User: The target is a STAS/SEC14 domain-containing protein from Sphingomonas, and the binder is a nanobody.
Target sequence: MRIEDPSFTVWIDDRHIIHIHAQGTWSAEIADRYWRAFGPFLEESRRHFGFAKVLVDRRGAPVMPPALIQAMREGILTHYRQNDWLALVVDSSPLKSQARQNYPLEHLEAFLSYDAALAWLTNA
Starting nanobody sequence: EVKLVESGGGLVQPGGSLRLSCAASGSISSLEFMGWYRQTPGKQRDLVADIDDGGNPDYGDSVKGRFTISRDNTKNTVYLQMNSLKPEDTAVYYCYGNSHSNEEYWGQGTQVTVSS

Backbone model:
Amino acid sequence: MRIEDPSFTVWIDDRHIIHIHAQGTWSAEIADRYWRAFGPFLEESRRHFGFAKVLVDRRGAPVMPPALIQAMREGILTHYRQNDWLALVVDSSPLKSQARQNYPLEHLEAFLSYDAALAWLTNA
Amino acid sequence: EVKLVESGGGLVQPGGSLRLSCAASGSISSLEFMGWYRQTPGKQRDLVADIDDGGNPDYGDSVKGRFTISRDNTKNTVYLQMNSLKPEDTAVYYCYGNSHSNEEYWGQGTQVTVSS
């Protein structure tokens, strides 16, 4: 399964790990398209593990405005379950701190390395 | 409150090694992350490696496998062991700290030059 949108790419690998690359400045309409596209991937990953494994690459992404942060937080609370595993790949320590504080999931971690994030999810 | 002082930079040949140290005045246990950024002229500072207050290291892709970060809370010090150095590792390396309240602390920087 793979979706390519001008603002995001979502795909699932042979290990049933969901990979997301988000780019550009998002509007509320782009976020809505994202969550609609994302649901089927969550269900596929959960079919194999009983929970979802998700890797989100945010390296080089622009700072999100407060309204988008709030919308993304609401989307996470709506679509994720507490036993799902979310790895974020970021390029700054403050973004790691913000992720730990703002996204209320039990299994959330932020990484500088895509390969480290993938290894973490593989061993989940 | 927290003041960061780097040491250990210098000139080294390709394939060589250096060890950077960053001593903190004040308790580094108040810092959620400590680590190093590096900057080449005309470029943004890039996060090289960080380590959290639980001792969990993290590395950028370009240095993974070559660099090792460690943290000694009893000495208020973070270390970066840099092995297999390449000319593209040439940069000013800044010690960095980030508190649990997201306050940022920066050292003054130390030059690392890798050239034959």
């Amino acid at each position: 399964m793979r979706i390519e949108d001008p603002s995001f790419t979502v795909w699932i690998d042979d290990r049933h790990i969901i990979h997301i690359h988000a780019q550009g400045t998002w509007s509320a309409e782009i976020a809505d398209r994202y969550w609609r596209a994302f649901g089927p991937f969550l269900e596929e990953s959960r079919r194999h593990f009983g929970f979802a494994k998700v890797l989100v690459d945010r390296r080089g992404a622009p700072v999100m405005p407060p309204a988008l942060i709030q919308a993304m937080r609401e989307g996470i609370l709506t679509h994720y379950r507490q036993n799902d595993w979310l790895a974020l790949v970021v390029d700054s320590s403050p973004l790691k701190s913000q992720a730990r504080q703002n996204y209320p999931l039990e299994h959330l971690e932020a990484f500088l390395s895509y390969d480290a994030a993938l290894a973490w999810l593989t061993n989940a | 409150e927290v003041k960061l002082v780097e040491s250990g930079g210098g000139l080294v040949q390709p394939g060589g090694s250096l060890r950077l140290s960053c001593a903190a005045s004040g308790s580094i246990s108040s810092l959620e992350f400590m680590g190093w950024y590096r900057q080449t002229p005309g470029k943004q500072r890039d996060l090289v490696a960080d380590i959290d207050d639980g001792g969990n290291p993290d590395y950028g892709d370009s240095v993974k496998g070559r660099f090792t970060i460690s943290r000694d809370n009893t000495k208020n010090t973070v270390y970066l062991q840099m092995n297999s150095l390449k000319p593209e590792d040439t940069a000013v390396y800044y010690c960095y700290g980030n508190s649990h309240s997201n306050e940022e602390y920066w050292g003054q920087g130390t030059q690392v030059t890798v050239s034959s």
No laboratory binding measurements support anything said here; the structures and the outcomes alike are computed. Round 1 tries F33Y in CDR1, counting straight along the chain. What does Phe33 do before the change, and how does Tyr fare?

Reply: In the starting model, the binder's Phe33 lies against the target's Ser93, Lys96, Ser97 and Arg100. The substitution is strongly disfavored by the calculation, so Phe33 stays. The model finds no trustworthy placement for the Tyr33 variant, which leaves no new contacts to read. Tyr differs from Phe only by a hydroxyl group, and nothing here explains why so small a change should cost so much.

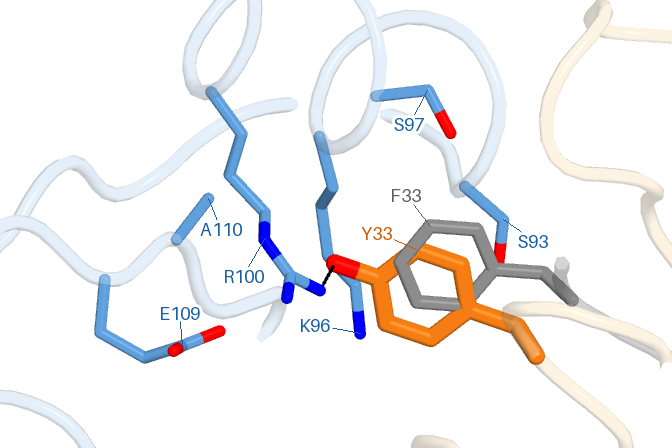
Close-up of F33Y, with the old side chain in gray, the new one in orange and target residues, including Ser93, Lys96, Ser97 and Arg100, in blue. Here and below, any dashes link polar atoms that lie close in one sampled model; the text follows the consensus of the predictions, so the two can differ.

User: Round 2 stays at that position with F33L. The parent sequence is still the starting one, so Phe33 has the same neighbors. Does Leu serve there?

Reply: Predicted binding is greatly reduced, and the parent sequence is unchanged. Again the complex is not placed with any confidence, so Leu33 has no reliable contacts to describe. Leu is still greasy but has no aromatic ring, and that loss may matter beside the long side chains of the target's Lys96 and Arg100.

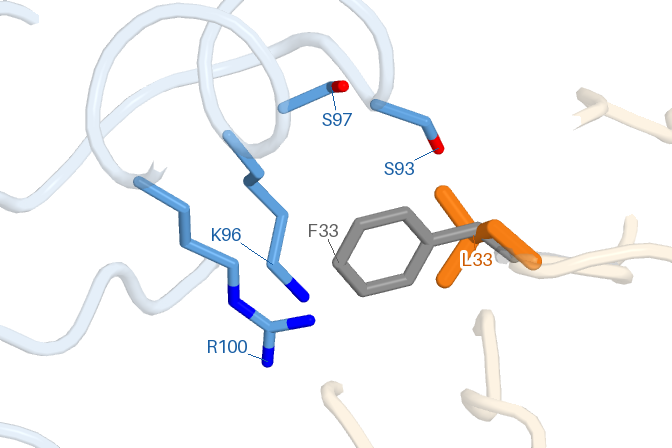
Close-up of F33L, with the variant laid onto the earlier design's pose beside the target's Ser93, Lys96, Ser97 and Arg100.

User: Round 3 moves to CDR2 with D50E. What is Asp50 doing, and what happens when the side chain grows by one carbon but keeps its charge?

Reply: Asp50 hydrogen-bonds to the target's Ser93 and forms a salt bridge with Lys96, also resting against it. Glu50 comes out far ahead in the prediction, so D50E joins the parent sequence. It keeps the hydrogen bond and the salt bridge and adds contact with the target's Leu112. Elsewhere, the binder's Asp53 gains a salt bridge with Arg100. The likely benefit is reach: the same negative charge on a longer arm.

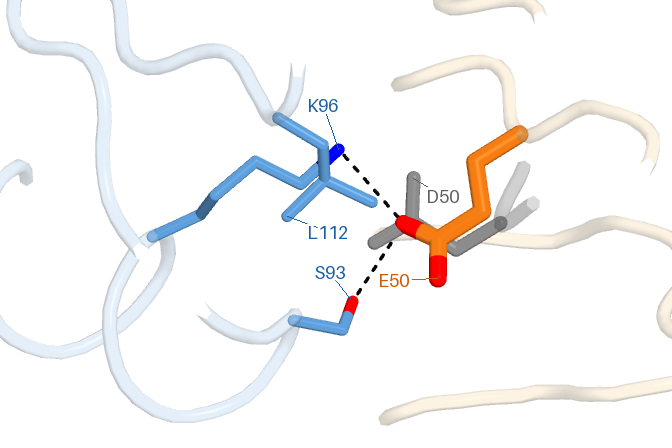
Close-up of D50E with the target's Ser93, Lys96 and Leu112.

User: Round 4 repeats F33Y, now alongside Glu50. Phe33 currently touches the target's Lys96, Ser97 and Arg100. Does the new background matter?

Reply: This time predicted binding is essentially unchanged, and the parent sequence keeps Phe33. Tyr33 still lies against Lys96 and Ser97, and it now hydrogen-bonds to Arg100. Meanwhile the binder's Asp52 loses its salt bridge with that same arginine. One polar contact gained and another lost may roughly cancel.

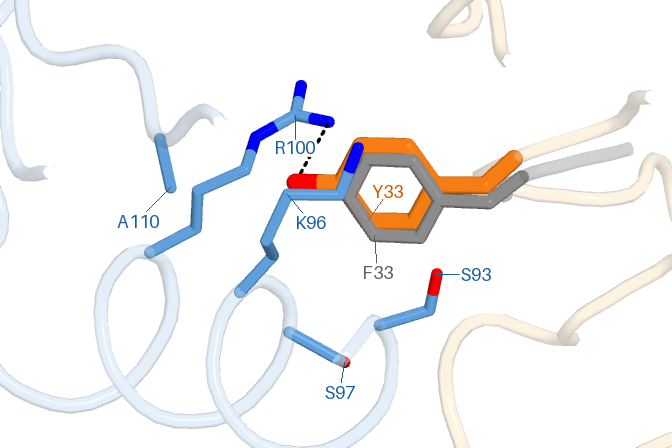
Close-up of F33Y in the D50E background, with the target's Ser93, Lys96, Ser97, Arg100 and Ala110.

User: Round 5 is F33T, on the same parent sequence. It replaces the ring that covers Lys96, Ser97 and Arg100 with something small and partly polar. How does it do?

Reply: Thr33 underperforms in silico by a plain margin, and Phe33 remains. The new side chain makes only faint contact with the target's Ser93, Lys96 and Arg100, and the binder's Asp53 loses its salt bridge with Arg100. Thr is probably too small to cover the surface that the aromatic ring covered.

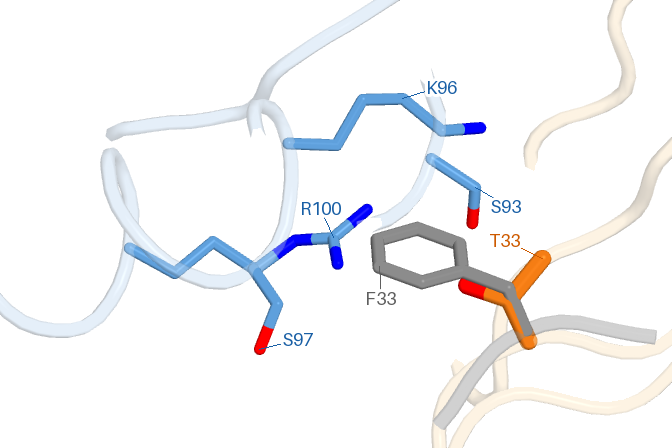
Close-up of F33T with the target's Ser93, Lys96, Ser97 and Arg100.

User: Round 6 makes two substitutions at once, D58Y + N98H, in CDR2 and CDR3. What do the original residues contribute?

Reply: Asp58 forms a salt bridge with the target's Lys96, lies against Phe111 and Leu112, and hydrogen-bonds to the backbone of Leu112 and Ser113. Asn98 does much less, only grazing Ser93, Pro94 and Ser97. The pair falls far behind in the prediction, and neither change is kept. No dependable pose emerges for the variant. Losing the negative charge that faces Lys96 is a plausible cause, but the two substitutions were tried together, so the blame cannot be assigned.

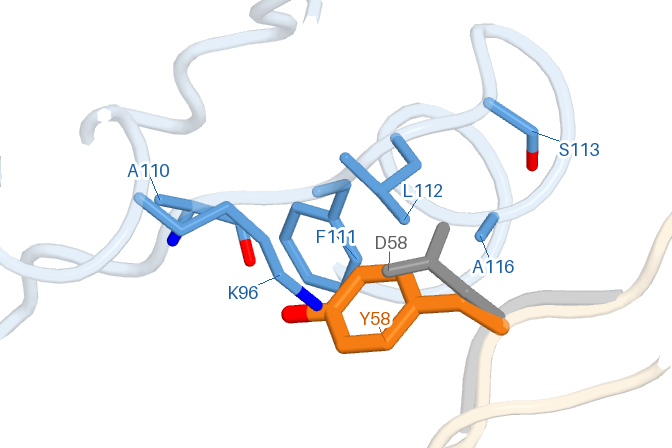
Close-up of D58Y, with the variant laid onto the earlier design's pose near the target's Lys96, Phe111, Leu112 and Ser113.

User: Round 7 is Y96W in CDR3. Tyr96 rests on the target's Ser93. Does a larger aromatic ring help?

Reply: The calculation disfavors it clearly, though not drastically, and Tyr96 stays. Trp96 still rests on Ser93, so the direct contact survives. The differences lie around it: the binder's Phe33 no longer touches Arg100, Leu47 no longer touches Leu112, and Asp52 loses its salt bridge with Arg100. The binder's Asn56 does pick up contact with Phe111. Perhaps the extra bulk disturbs how the neighboring residues settle.

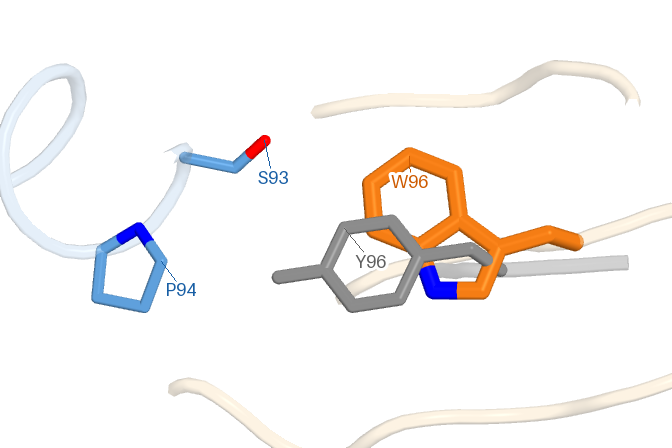
Close-up of Y96W with the target's Ser93 and Pro94.

User: Round 8 goes back to CDR2 with E50S. Glu50 now has the hydrogen bond to Ser93, the salt bridge with Lys96 and the contact with Leu112. Can a small polar residue stand in for it?

Reply: Predicted binding is reduced by a large margin, so the parent sequence keeps Glu50. The Ser50 model offers no pose that can be relied on. Ser is short and uncharged, so it cannot form a salt bridge with Lys96, which probably accounts for much of the loss.

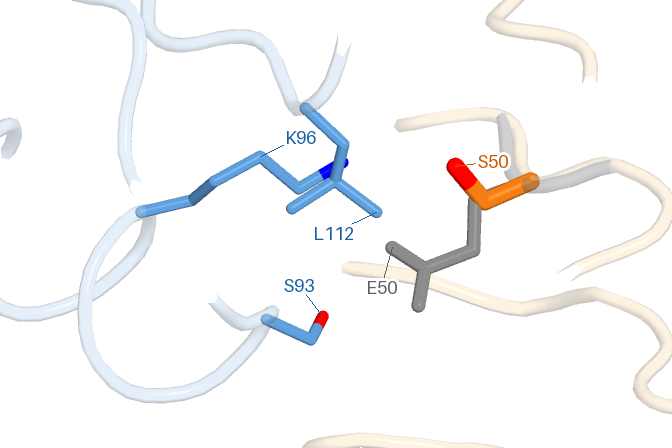
Close-up of E50S, with the variant laid onto the earlier design's pose beside the target's Ser93, Lys96 and Leu112.

User: Round 9 is G54R, also in CDR2. Gly54 has no lasting contact with the target, so this puts a long, positively charged side chain where there was none. What comes of it?

Reply: Arg54 outperforms the parent sequence in silico, and G54R is carried forward. The new side chain lies against the target's Glu109 and forms a salt bridge with it, although it also sits near the like-charged Arg100. Around it, the binder's Asn56 gains contact with Phe111, and Asp58 adds a hydrogen bond to Ser113. The opposite charge on Glu109 is the likeliest reason for the gain.

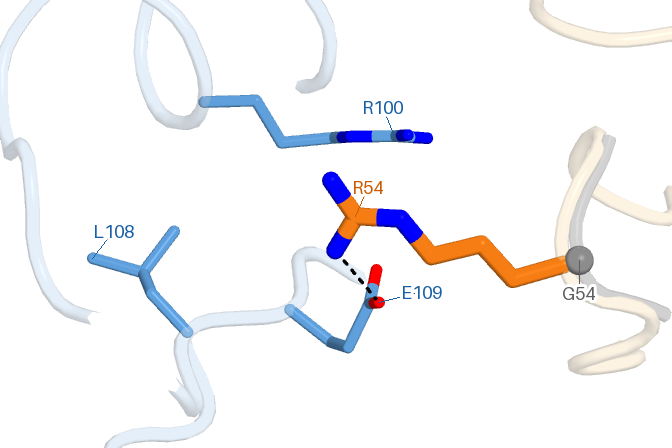
Close-up of G54R with the target's Arg100, Leu108 and Glu109.

User: Round 10 tries F33Y once more, with Glu50 and Arg54 both in place. Phe33 is still against Lys96, Ser97 and Arg100. Any difference now?

Reply: None worth counting: the two come out level in the prediction, and Phe33 is retained. Tyr33 keeps all of those neighbors and adds a hydrogen bond to the target's Arg100. The contacts do not show why that extra bond brings no predicted gain.

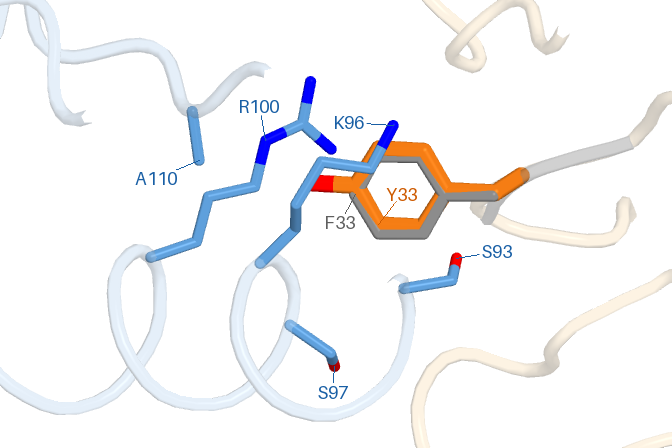
Close-up of F33Y in the D50E and G54R background, with the target's Ser93, Lys96, Ser97, Arg100 and Ala110.

User: Round 11 pairs E50I + D58N, both in CDR2. Glu50 has its usual contacts with Ser93, Lys96 and Leu112. What about Asp58 in this parent sequence?

Reply: Asp58 has its salt bridge with the target's Lys96, contact with Phe111 and Leu112, and hydrogen bonds to Ser113 and to the backbone of Leu112 and Ser113. The double substitution is heavily disfavored by the calculation, and both acids stay. The variant yields no convincing pose. Together the changes remove both negative charges that face Lys96, which likely hurts, but the round cannot say how much each one matters.

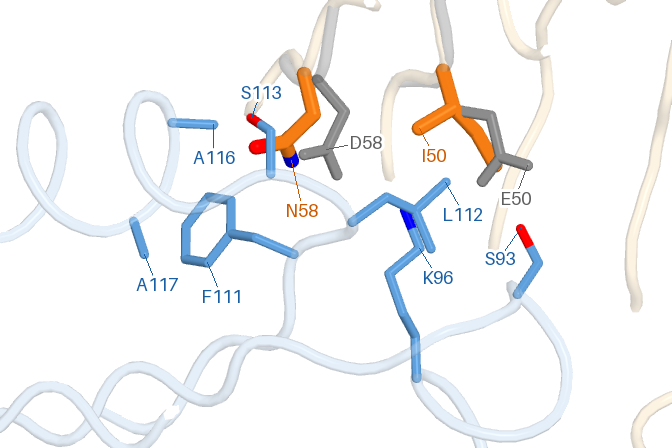
Close-up of E50I + D58N, with the variant laid onto the earlier design's pose near the target's Ser93, Lys96, Phe111, Leu112 and Ser113.

User: Round 12 tests E50Y alone. Tyr can still form hydrogen bonds and has a large surface. Is that enough to replace Glu50's bond to Ser93, salt bridge with Lys96 and contact with Leu112?

Reply: Not according to the model: Tyr50 falls far behind, and Glu50 is kept. Once more there is no reliable arrangement from which to read contacts. Tyr carries no negative charge to pair with Lys96 and is bulkier as well, and either could contribute to the loss.

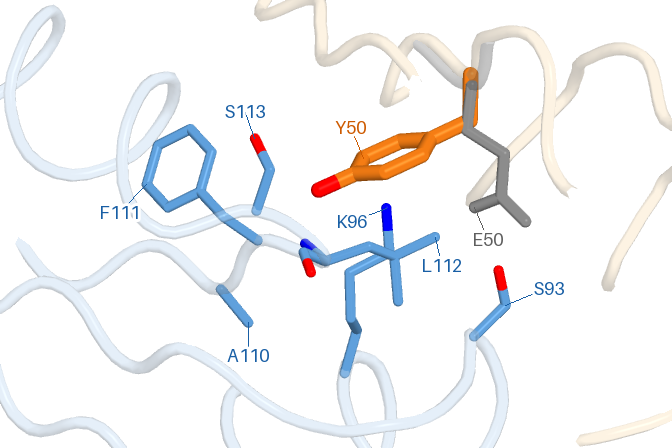
Close-up of E50Y, with the variant laid onto the earlier design's pose near the target's Ser93, Lys96, Phe111 and Leu112.

User: Round 13 is N56F in CDR2. Asn56 hydrogen-bonds to the target's Glu109 and touches Phe111. Would an aromatic residue suit a site beside another aromatic?

Reply: Predicted binding drops sharply, so Asn56 remains. Phe56 settles against the target's Trp120 instead, giving up both of the old contacts. Nearby, the binder's Asp53 loses its salt bridge with Arg100, and Arg54 no longer lies against Glu109. Phe cannot hydrogen-bond through its side chain, so the polar link to Glu109 is gone, and its size may also upset the rest of the loop.

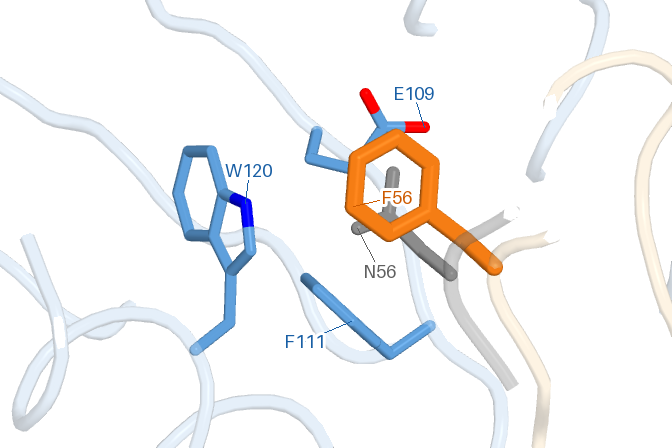
Close-up of N56F with the target's Glu109, Phe111 and Trp120.

User: Round 14 is N98D in CDR3. Asn98 makes only light contact with Ser93, Pro94 and Ser97. What does a negative charge do there?

Reply: It underperforms the parent sequence in silico by a plain margin, and Asn98 stays. Asp98 sits more firmly against the target's Ser93. However, the binder's Glu50 loses contact with Leu112, and Asn102 trades a hydrogen bond to the backbone of Pro94 for one to Ser97. The new charge has no oppositely charged partner among its contacts, which may be why it earns nothing.

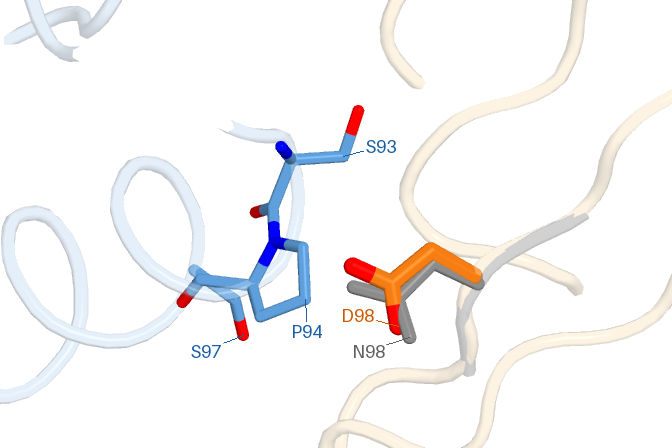
Close-up of N98D with the target's Ser93, Pro94 and Ser97.

User: Round 15 is S99F, next door in CDR3. Ser99 barely reaches the target's Ser97. Does a large aromatic side chain find more to hold?

Reply: Predicted binding is about the same, and the parent sequence keeps Ser99. Phe99 finds no lasting contact with the target. The loop around it rearranges: the binder's Ser101 gains a backbone hydrogen bond to Ser97 and touches Gln98, while His100 loses its backbone hydrogen bond to Gln101 and Asn102 loses its contacts with Pro94. These small gains and losses may offset one another.

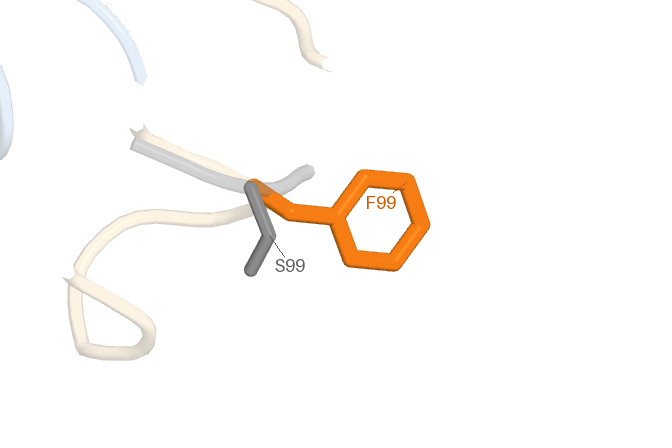
Close-up of S99F, with no target residue close enough to be drawn.

User: Round 16 is E50D, which restores the original residue in the present parent sequence. Glu50 still bonds to Ser93, pairs with Lys96 and touches Leu112. Is the shorter acid good enough now?

Reply: The calculation strongly disfavors it, and Glu50 stays. The Asp50 variant gives no pose to trust. Since the charge is the same, the shorter reach is the natural suspect, in line with the gain from D50E in round 3.

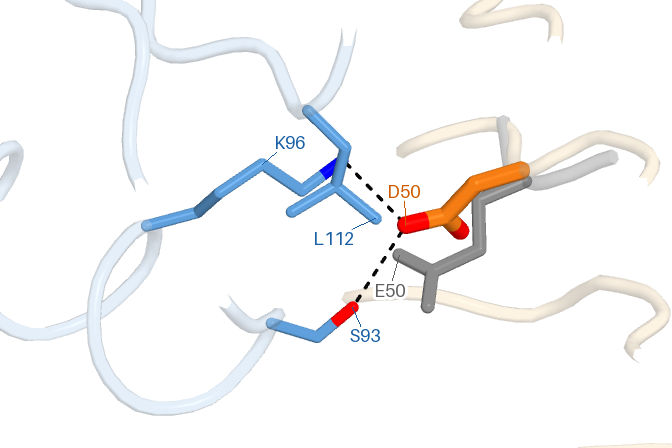
Close-up of E50D with the target's Ser93, Lys96 and Leu112.

User: Round 17 combines D52N + N98F, in CDR2 and CDR3. What are Asp52 and Asn98 doing beforehand?

Reply: Asp52 forms a salt bridge with the target's Arg100 but sits close to the like-charged Glu109, while Asn98 only skims Ser93, Pro94 and Ser97. The pair comes out ahead in the prediction, and both substitutions enter the parent sequence. Asn52 now hydrogen-bonds to Glu109, and Phe98 lies against Pro94 and Ser97. Some contacts are lost, including Glu50's with Leu112. Easing the repulsion at Glu109 and adding greasy surface near Pro94 are both reasonable explanations, but the round does not separate them.

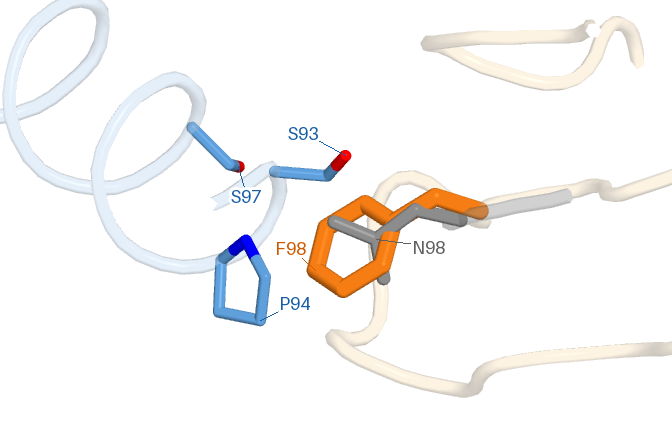
Close-up of N98F, from the D52N + N98F round, with the target's Ser93, Pro94 and Ser97.

User: Round 18 joins D58K + E104W. Asp58 has its salt bridge with Lys96 and its bonds around Leu112 and Ser113, while Glu104 in CDR3 just brushes Pro94. What happens?

Reply: The double variant lands far behind in silico, and neither substitution is adopted. The modelled nanobody sits differently on the target. Lys58 hydrogen-bonds to the backbone of Asp91 and touches Leu112, while Trp104 lies against Val63, Pro94, Leu95 and Gln98, with a hydrogen bond to Gln98. Lys58 would bring a positive charge towards Lys96 in the old arrangement, which may help explain the shift, but Trp104's share is unknown.

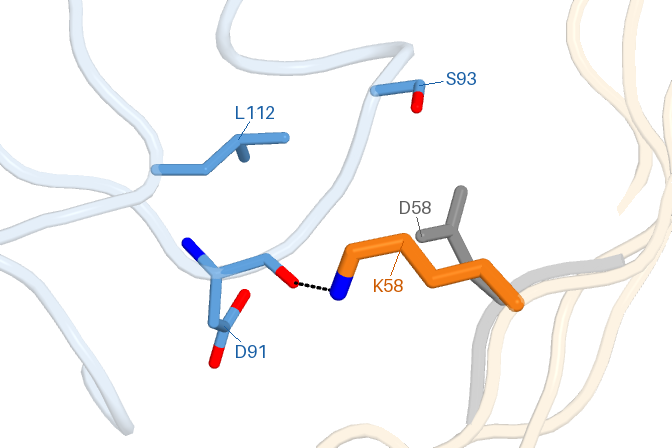
Close-up of D58K, with the old binder laid onto the new pose near the target's Asp91, Ser93 and Leu112.

User: Which sequence is the overall best, then?

Reply: It is the parent sequence left by round 17, which carries D50E, G54R, D52N and N98F. Its predicted binding is far better than that of the starting nanobody.
Best predicted sequence: EVKLVESGGGLVQPGGSLRLSCAASGSISSLEFMGWYRQTPGKQRDLVAEINDRGNPDYGDSVKGRFTISRDNTKNTVYLQMNSLKPEDTAVYYCYGFSHSNEEYWGQGTQVTVSS

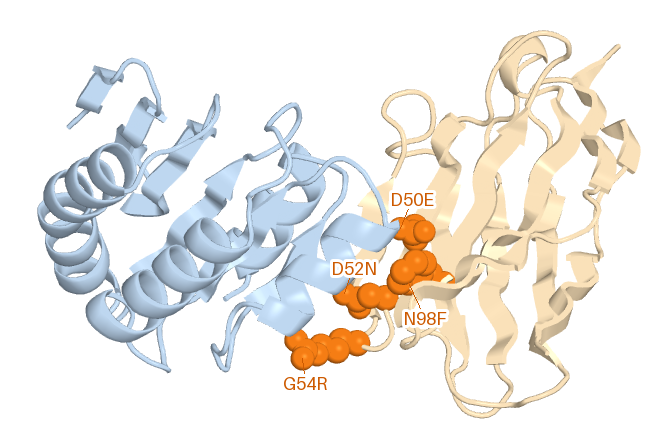
The whole final complex, with the target in pale blue, the binder in pale orange and the side chains that differ from the start as orange spheres.

User: What does this target want from a binder, as far as the predictions go?

Reply: Above all, they favor negative charge facing the target's Lys96 and Arg100. Position 50 is the clearest case: it wants Glu, whose length matters as well as its charge, since Asp, Ser and Tyr each fell far behind it. Asp58 also looks valuable, bonded to Lys96 and to the stretch around Leu112 and Ser113. Every change there did badly, but always with a second substitution alongside, so that lesson is less certain. Glu32 and Asp53 pair with Arg100 in the final model, though neither was varied.

Position 33 favors an aromatic ring over Lys96, Ser97 and Arg100. Phe is the steady choice; Tyr matched it in the two later backgrounds but not in the starting one, while Leu and Thr both lost ground.

Near the target's Glu109 the preference reverses, towards positive or neutral polar side chains. Arg54 fits this, and so does Asn56, which should not become Phe. Asn52 may belong here too, but it was tested only together with Phe98. That Phe may suit the surface at Pro94 and Ser97, where Asp was worse than Asn.

What to avoid is removing or shortening the acid at position 50, reversing the charge at 58, or assuming that a bigger ring is a better one: Trp96 fell behind Tyr96, and Phe99 gained nothing.